# Tuning a minibinder against DNA-deoxyinosine glycosylase

Target, a bacterial DNA-deoxyinosine glycosylase: MQIHSFGPIVDENSKVLILGSIPGVKSLEKNQYYGHPRNQFWKIIYTMFDEKVEEDYEKKVRFLLTHKIALWDVVKSCYREGSLDSNIKKPEINDFGMLFSKYPNIKFIFFNGSKAEEIFKRKVDKELVRGKQLFRLPSTSPARAISFNEKLKYWMKIKEYLKE

Starting binder, 87 residues: MPELSAPSRRLLERAREIRRRSRGEARVQELVAVLQEHVAFLQASSPEDREAGDNLAAFTAEKGREFKGGRISDEDFLEFALEVFAD

Predicted structure:
């Protein structure tokens, strides 16, 4: 089964880019970033700014942009099959050259989990991130089984770089 | 970044051994056992770790159903299991 990631949430004011690896099943079903009910991404984002999570997705998108936070995934598309490994294709990576050219105010990149960081550093030309700072954060996925408060402790670093 | 505890490091080592020596349904069953031990460890800890353990238990069950339903492979389940310990 072929999986396609979403387009970026971004505008000309974005300073921070948050990158996941690829959308999960529930996110694809809802056509929304971080749509799994046990994924803590949205709760973390809102809590960073001392606000309660909103249910409306369009408001979530505006909340990110209001706080100068862009959102994307590293993988544009990949191919997955349940029974035969001979049909596995290498993942196609999103065009970060185009992204950074069009949105030059993005200075800080935060990976949501180690998989996103690993793929990005392996596949994306280092010259494209010259002058930018890269950070890894604990994954918001329920697979990363540490407490909400422990995840938030690390995610609060984004707020510090938004002030620069 | 958070560090793995000694019990968690032992569970990661078991998951890596399962990667090397098992495939298919047997691999998934062995990985579920590893994840269930990790859930029990978290559930025996602080209230915050108990909540994280409960979430992991529910997510593990969901991934198991996805595997049995043919929506993910044993390789995908393995990737999920290793991600639990990745940081």
């Amino acid at each position: 089964m072929q999986i396609h990631s979403f387009g970026p949430i971004v505008d000309e004011n974005s300073k921070v880019l948050i990158l996941g690896s690829i959308p999960g099943v529930k996110s694809l079903e809802k056509n929304q970033y971080y749509g799994h009910p046990r994924n803590q991404f949205w709760k973390i984002i809102y809590t960073m700014f001392d606000e309660k999570v909103e249910e409306d997705y369009e408001k979530k998108v505006r909340f990110l942009l209001t706080h100068k936070i862009a959102l994307w995934d590293v993988v544009k598309s990949c191919y997955r099959e349940g029974s035969l490994d001979s049909n596995i294709k290498k993942p196609e990576i999103n065009d970060f050259g185009m992204l950074f050219s069009k949105y030059p105010n993005i200075k800080f990149i935060f990976f949501n989990g180690s998989k996103a960081e690993e793929i990005f550093k392996r596949k994306v030309d280092k010259e494209l991130v010259r002058g930018k700072q890269l950070f890894r954060l604990p994954s918001t996925s329920p697979a990363r089984a540490i407490s909400f408060n422990e995840k938030l402790k690390y995610w609060m670093k984004i707020k510090e770089y938004l002030k620069e | 970044m958070p560090e793995l505890s000694a019990p968690s490091r032992r569970l990661l080592e078991r998951a890596r051994e399962i990667r090397r020596r098992s495939r298919g349904e047997a691999r998934v069953q062995e990985l579920v056992a590893v994840l269930q031990e990790h859930v029990a460890f978290l559930q025996a800890s602080s209230p915050e770790d108990r909540e994280a353990g409960d979430n992991l238990a529910a997510f593990t069950a969901e991934k198991g159903r996805e595997f049995k339903g043919g929506r993910i492979s044993d390789e995908d389940f393995l990737e999920f299991a290793l991600e639990v310990f990745a940081d």

The site centers on the target's loop from Pro138 to Ser147, flanked by His36 and Arg38. The binder meets it with helices 3 and 4 and both ends of its chain. Every structure and effect described here is a computational prediction, judged at the interface rather than measured. Each round mutates the binder's parent sequence, the best design so far.

## Round 1: Met1→Gln/Ala58→Glu

Q: What do polar residues do at the N-terminus and in helix 3?

A: The pair is predicted to be harmful. Met1 packs against the target's Arg136, Leu137 and Pro138, which Gln1 only grazes. Glu58 forms a salt bridge with target Arg38, but the binder's Glu48 lets go of target Ser147. The new bridge apparently cannot offset these losses.

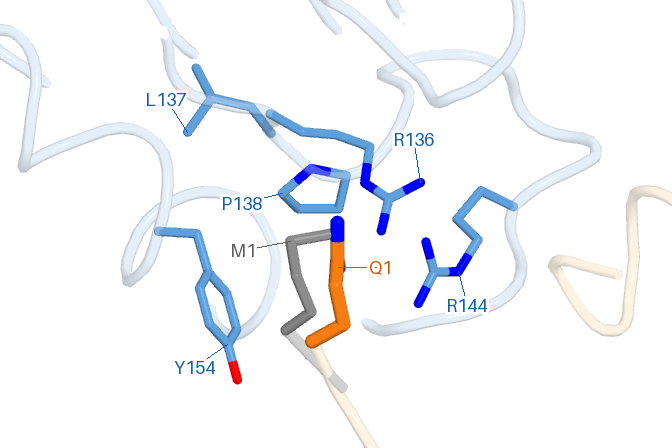
Met1→Gln beside target Arg136, Leu137 and Pro138, with the old side chain gray, the new one orange and target residues blue. Here and below, any dashes link polar atoms that lie close in one sampled model; a bond that most other predictions lack is treated as absent in the text.

## Round 2: Phe59→Leu/Arg71→Tyr/Phe80→Tyr

Q: How does rearranging the binder's aromatic residues play out?

A: It is predicted to be damaging, and the variant has no reliable pose. In the parent, Phe59 rests on the target's His36, Pro142 and Ala143, Phe80 also touches Ala143, and loop residue Arg71 pairs with target Glu29. Leucine offers less surface and Tyr71 lacks the charge, so either could contribute.

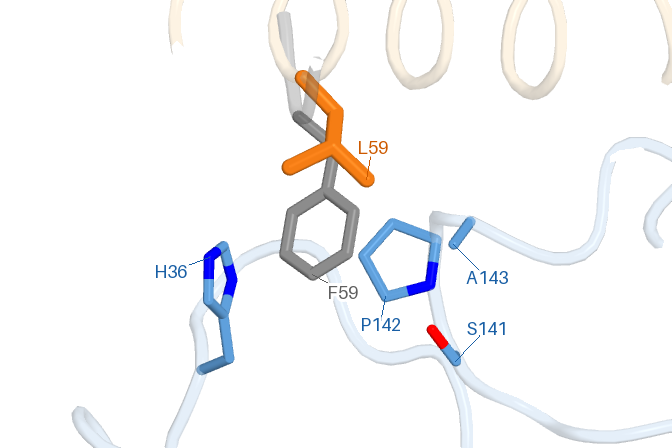
Phe59→Leu with target His36, Ser141, Pro142 and Ala143.

## Round 3: Leu42→Phe/Glu62→Asp

Q: What about a ring in helix 2 and a shorter acid in helix 3?

A: These mutations are predicted to be very harmful, leaving the placement uncertain. Leu42 only brushes target Ala145, while Glu62 hydrogen-bonds to target His36. Aspartate may fall short of that partner, or phenylalanine may crowd the binder's helices.

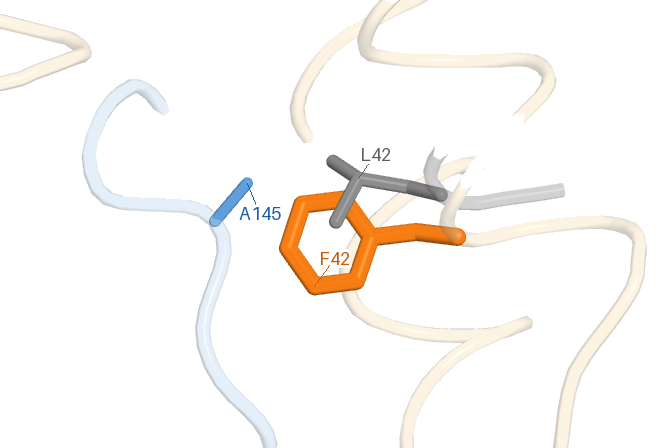
Leu42→Phe near target Ala145.

## Round 4: Glu48→Asp/Asn55→Gln/Glu83→His

Q: What comes of three polar swaps across helices 3 and 4?

A: Together they are predicted to be helpful, and become the new parent. Asp48 keeps the hydrogen bond to target Asn149 but gives up Ser147. Asn55 made only glancing contact, whereas the longer Gln55 hydrogen-bonds to target Gln40. His83 packs against target Ala143, as glutamate did.

The pose also shifts: binder Pro2 reaches target Pro138 and binder Glu51 bonds to the target backbone at Phe148, while some helix 3 packing is lost. No single mutation can claim the gain.

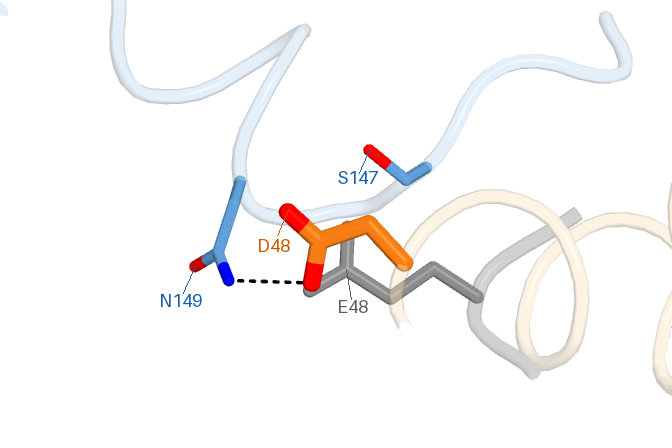
Glu48→Asp with target Ser147 and Asn149.

## Round 5: Pro2→Ser/Asp87→Asn

Q: How does the binder respond to a change at each end?

A: The result is predicted to be severely damaging, with no convincing pose. Pro2 sits against the target's Pro138, Glu150 and Tyr154. Asp87 bonds to the target's Ser139 backbone and forms a salt bridge with its Arg144. Serine removes the proline ring and asparagine removes the side-chain charge, plausibly loosening both ends.

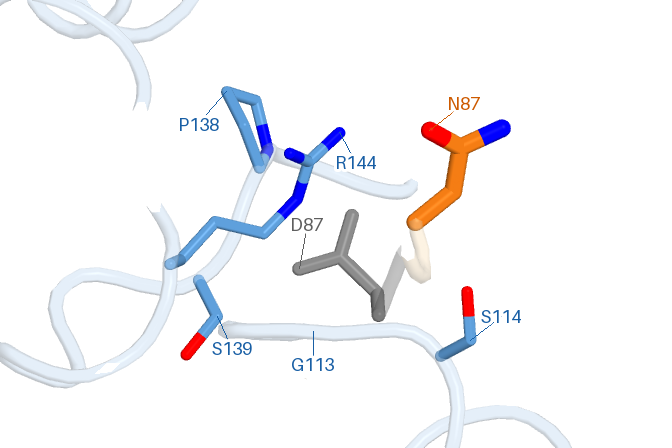
Asp87→Asn, laid onto the parent's pose, with target Ser114, Pro138, Ser139 and Arg144.

## Round 6: Glu79→Pro/Phe85→Val

Q: What happens with proline and valine in helix 4?

A: This pair is predicted to be highly harmful, and no dependable pose emerges. Glu79 hydrogen-bonds to the target's Asp85 backbone and Ser86, and the backbone of binder Phe85 bonds to target Arg144. Proline cannot replace the glutamate's bonds and probably distorts the helix.

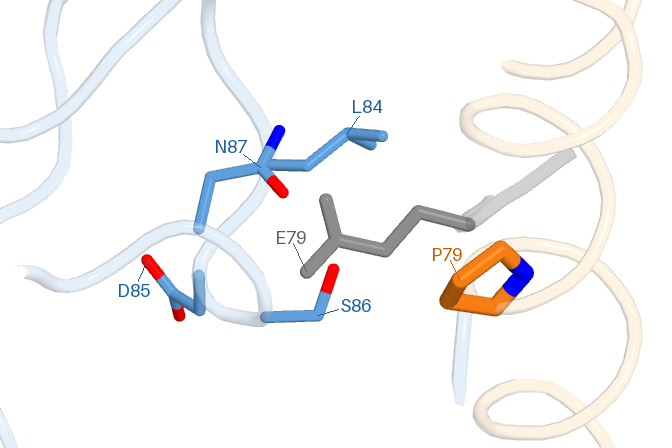
Glu79→Pro with target Leu84, Asp85, Ser86 and Asn87.

## Round 7: Glu79→His/Asp87→Leu

Q: What if two acids near the C-terminus are replaced?

A: A strongly damaging effect is predicted, again without a trustworthy pose. Histidine may not reproduce Glu79's bonds to target Asp85 and Ser86, and Leu87 cannot pair with target Arg144. Both replacements tried for Asp87 remove its charge, although neither comes alone.

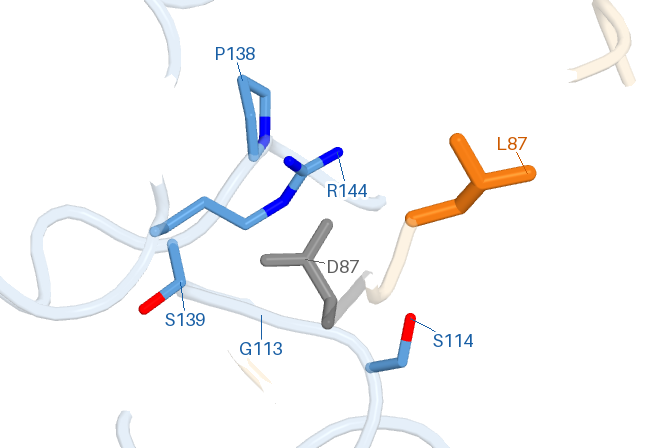
Asp87→Leu, laid onto the parent's pose, with target Ser114, Pro138, Ser139 and Arg144.

## Round 8: Pro2→Glu/Phe59→Met

Q: How do flexible chains compare with these two rings?

A: They are predicted to be very harmful. Glu2 retains only Tyr154 of proline's target partners, and Met59 keeps target Ala143 but loses Arg38 and Pro142. The pose shifts, and although binder residues 3 to 5 find new contacts, Met1 leaves its patch. The rings may help hold the binder in register.

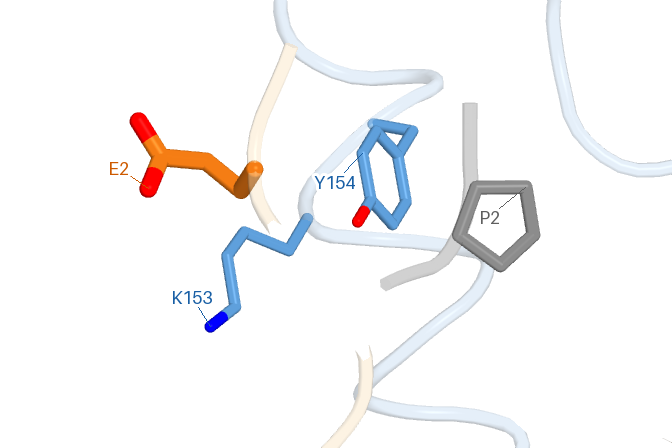
Pro2→Glu, with the old binder laid onto the new pose, near target Lys153 and Tyr154.

## Round 9: Ala58→Ser/Glu62→Pro/Glu79→Lys

Q: What do serine and proline in helix 3 do alongside lysine in helix 4?

A: The trio is predicted to be badly damaging, with no settled pose. Ala58 hardly contacts target Arg38, but Glu62 now forms a salt bridge with it. Proline removes that charge and may kink the helix, while Lys79 cannot accept the target's backbone hydrogen bonds as glutamate can.

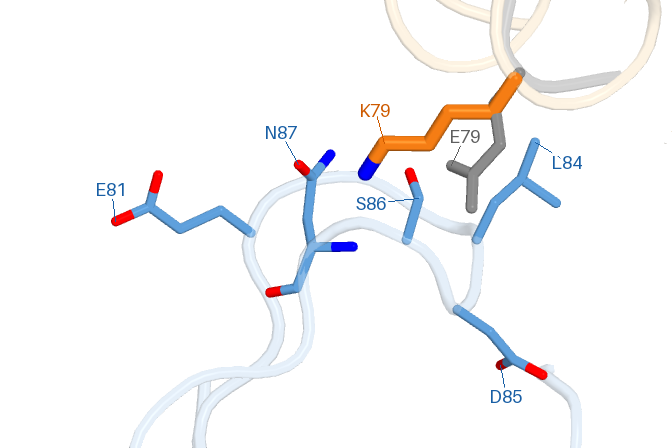
Glu79→Lys, laid onto the parent's pose, with target Glu81, Leu84, Asp85 and Ser86.

## Round 10: Ala52→Met/Glu62→Tyr

Q: How does helix 3 take two larger side chains?

A: They are predicted to be severely harmful, and the binder cannot be placed reliably. Ala52 lies against target Ile146, where methionine may not fit. Tyr62 also forfeits the charge that pairs with target Arg38.

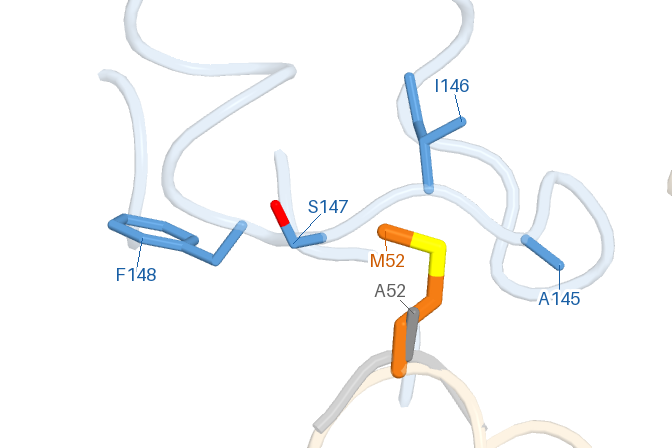
Ala52→Met, laid onto the parent's pose, with target Ala145, Ile146, Ser147 and Phe148.

## Round 11: Phe41→Tyr/Asp49→Asn

Q: What follows from an added hydroxyl in helix 2 and a neutralized acid in helix 3?

A: The combination is predicted to be advantageous and is carried forward. Position 41 has no lasting target contact either way, and Asn49 only just reaches target Ser147. Elsewhere, binder Glu51 gains a hydrogen bond to target Gln40, while Asp87 loses packing against target Ser139. Any benefit seems indirect.

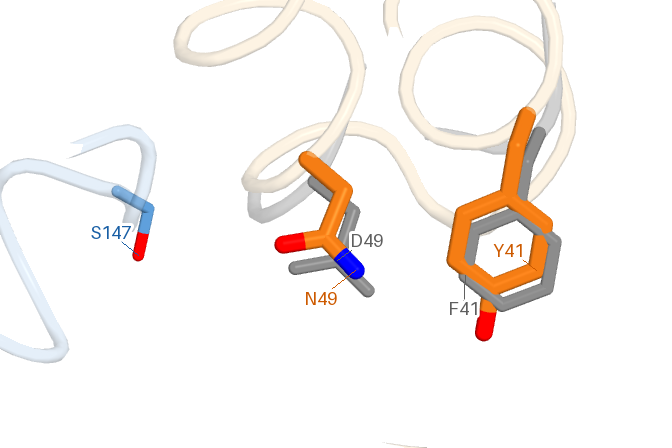
Asp49→Asn and Phe41→Tyr, with target Ser147.

## Round 12: Ala52→Gly/Val84→Arg

Q: What if one side chain disappears and another grows long and charged?

A: This is predicted to be highly damaging, and no credible pose results. Glycine removes the methyl group touching target Ile146 and Ser147. Binder Val84 bonds through its backbone to target Arg144 and Ala145, so an arginine here may bring unwelcome bulk and like charge.

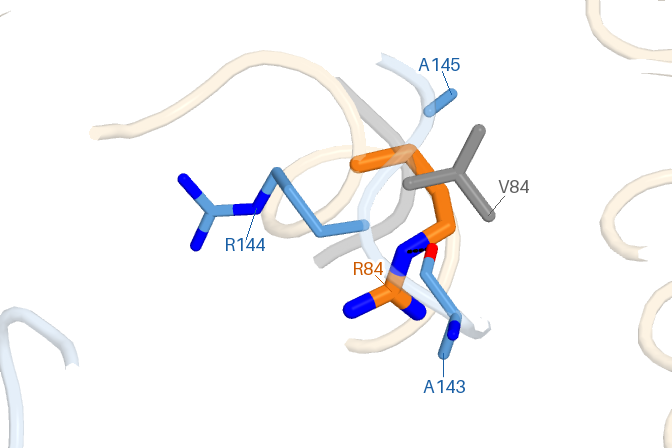
Val84→Arg with target Ala143, Arg144 and Ala145.

## Round 13: Glu13→Asp/Lys63→Gln/Ala86→Val

Q: How do modest swaps in helix 1, helix 3 and the tail fare?

A: They are predicted to be very harmful. Position 13 stays off the target, position 63 trades a faint touch on target Ser83 for one on Leu84, and position 86 still skims target Arg144. However, binder His83 loses target Ala143 and Arg144, and Asp87 loses target Pro138. The mutated residues' own contacts do not explain this.

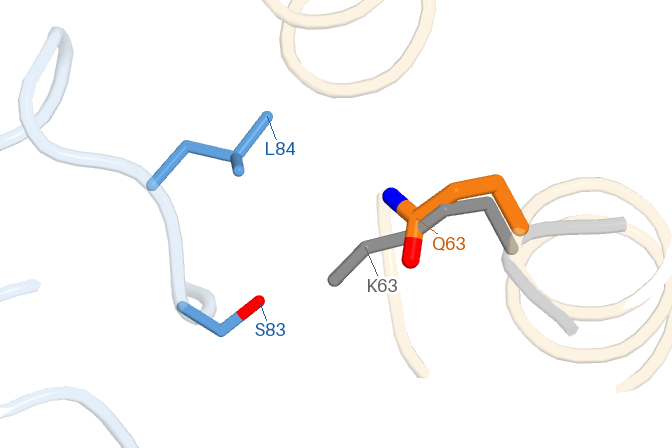
Lys63→Gln near target Ser83 and Leu84.

## Round 14: Thr60→Ser/Ala86→Val

Q: What does the same valine do when paired with a change in helix 3?

A: This time the pair is predicted to be helpful, and it becomes the parent. Position 60 makes no steady target contact and Val86 merely grazes target Arg144, but binder His83 gains a hydrogen bond to target Ser139. Valine alone is therefore unlikely to explain the previous round's loss.

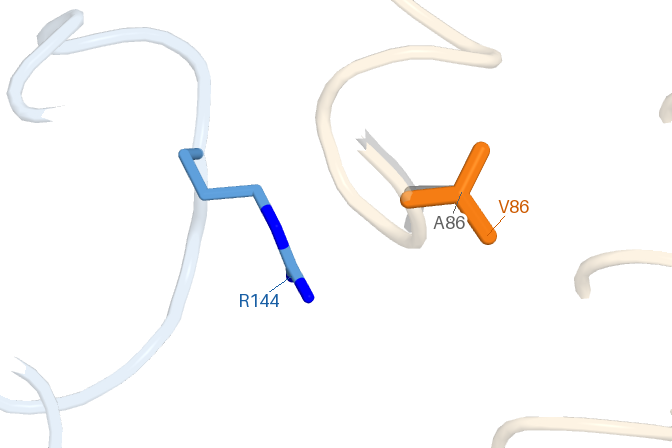
Ala86→Val near target Arg144.

## Round 15: Glu51→Gln/Phe80→Leu

Q: What is the effect of an amide in helix 3 and a leucine in helix 4?

A: It is predicted to be damaging. Gln51 drops glutamate's hydrogen bond to target Gln40, and Leu80 contacts target Leu84 instead of Ala143. Binder His83 also loses its bond to target Ser139, which suggests a looser hold on the central loop.

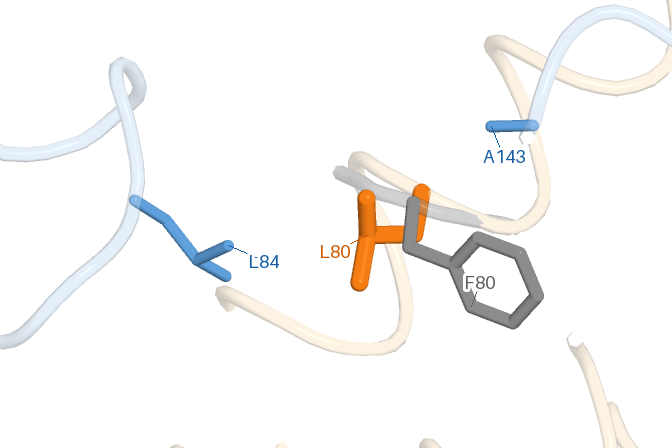
Phe80→Leu with target Leu84 and Ala143.

## Round 16: His38→Ile/Glu75→Gly

Q: What happens when two polar residues in helices 2 and 4 are replaced?

A: The change is predicted to be strongly harmful. Binder His38 and Glu75 lightly touch target Ala145 and Leu84, respectively, and their replacements make no steady contact. Binder Ala52 and Leu56 also lose their packing against target Ile146 and Ala145, perhaps because the helices settle differently.

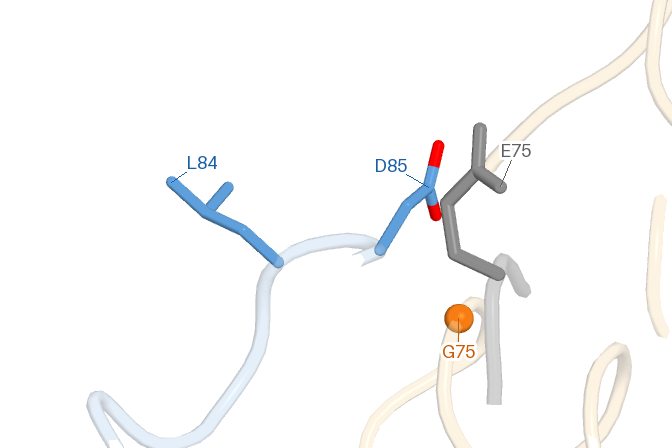
Glu75→Gly near target Leu84 and Asp85.

## Round 17: Met1→Tyr/Val84→Phe

Q: How do aromatics behave at the N-terminus and late in helix 4?

A: They are predicted to be severely damaging, leaving no reliable pose. Tyrosine may fit target Arg136, Leu137 and Pro138 less well than flexible methionine. Phe84, like Arg84 earlier, adds bulk where the binder's backbone must approach target Arg144 and Ala145.

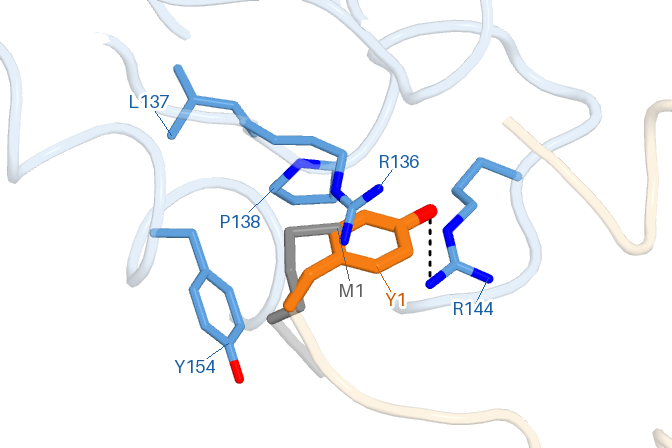
Met1→Tyr with target Arg136, Leu137, Pro138, Arg144 and Tyr154.

## What this target wants

The best design comes from round 14 and carries Phe41→Tyr/Glu48→Asp/Asp49→Asn/Asn55→Gln/Thr60→Ser/Glu83→His/Ala86→Val. Its interface is modelled with confidence and is predicted to be far better than the starting one.

Final binder: MPELSAPSRRLLERAREIRRRSRGEARVQELVAVLQEHVAYLQASSPDNREAGDQLAAFSAEKGREFKGGRISDEDFLEFALHVFVD

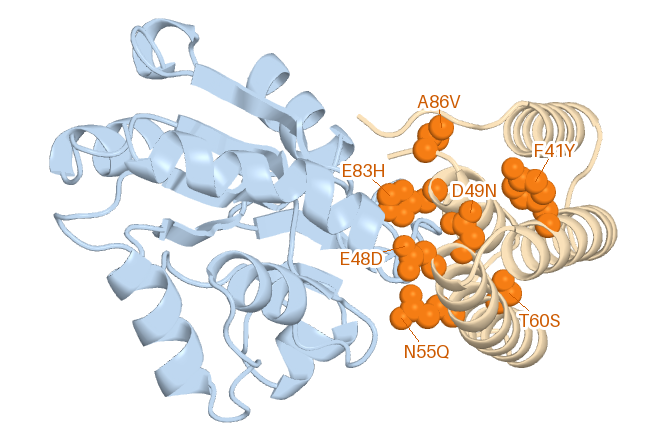
The final complex, with the target pale blue, the binder pale orange and side chains that differ from the start as orange spheres.

Since mutations always come in groups, the preferences at each position are inferences. The predictions favor nonpolar packing along the target's central loop: Met1 and Pro2 around its Pro138, a small Ala52 against its Ile146, Leu56 against its Ala145, and phenylalanines at 59 and 80 over its Ala143.

Around that core, they favor acids on the binder: Asp48 for target Asn149, Glu51 for Gln40, Glu62 for Arg38, Glu79 near Ser86 and Asp87 for Arg144. Binder His83 bonds to target Ser139, and a compact Val84 appears to let the binder's backbone meet target Arg144 and Ala145.

The predictions argue against removing those acids, replacing the rings at 2, 59 and 80, adding bulk at 52 or 84, and putting proline or glycine into helices 3 and 4.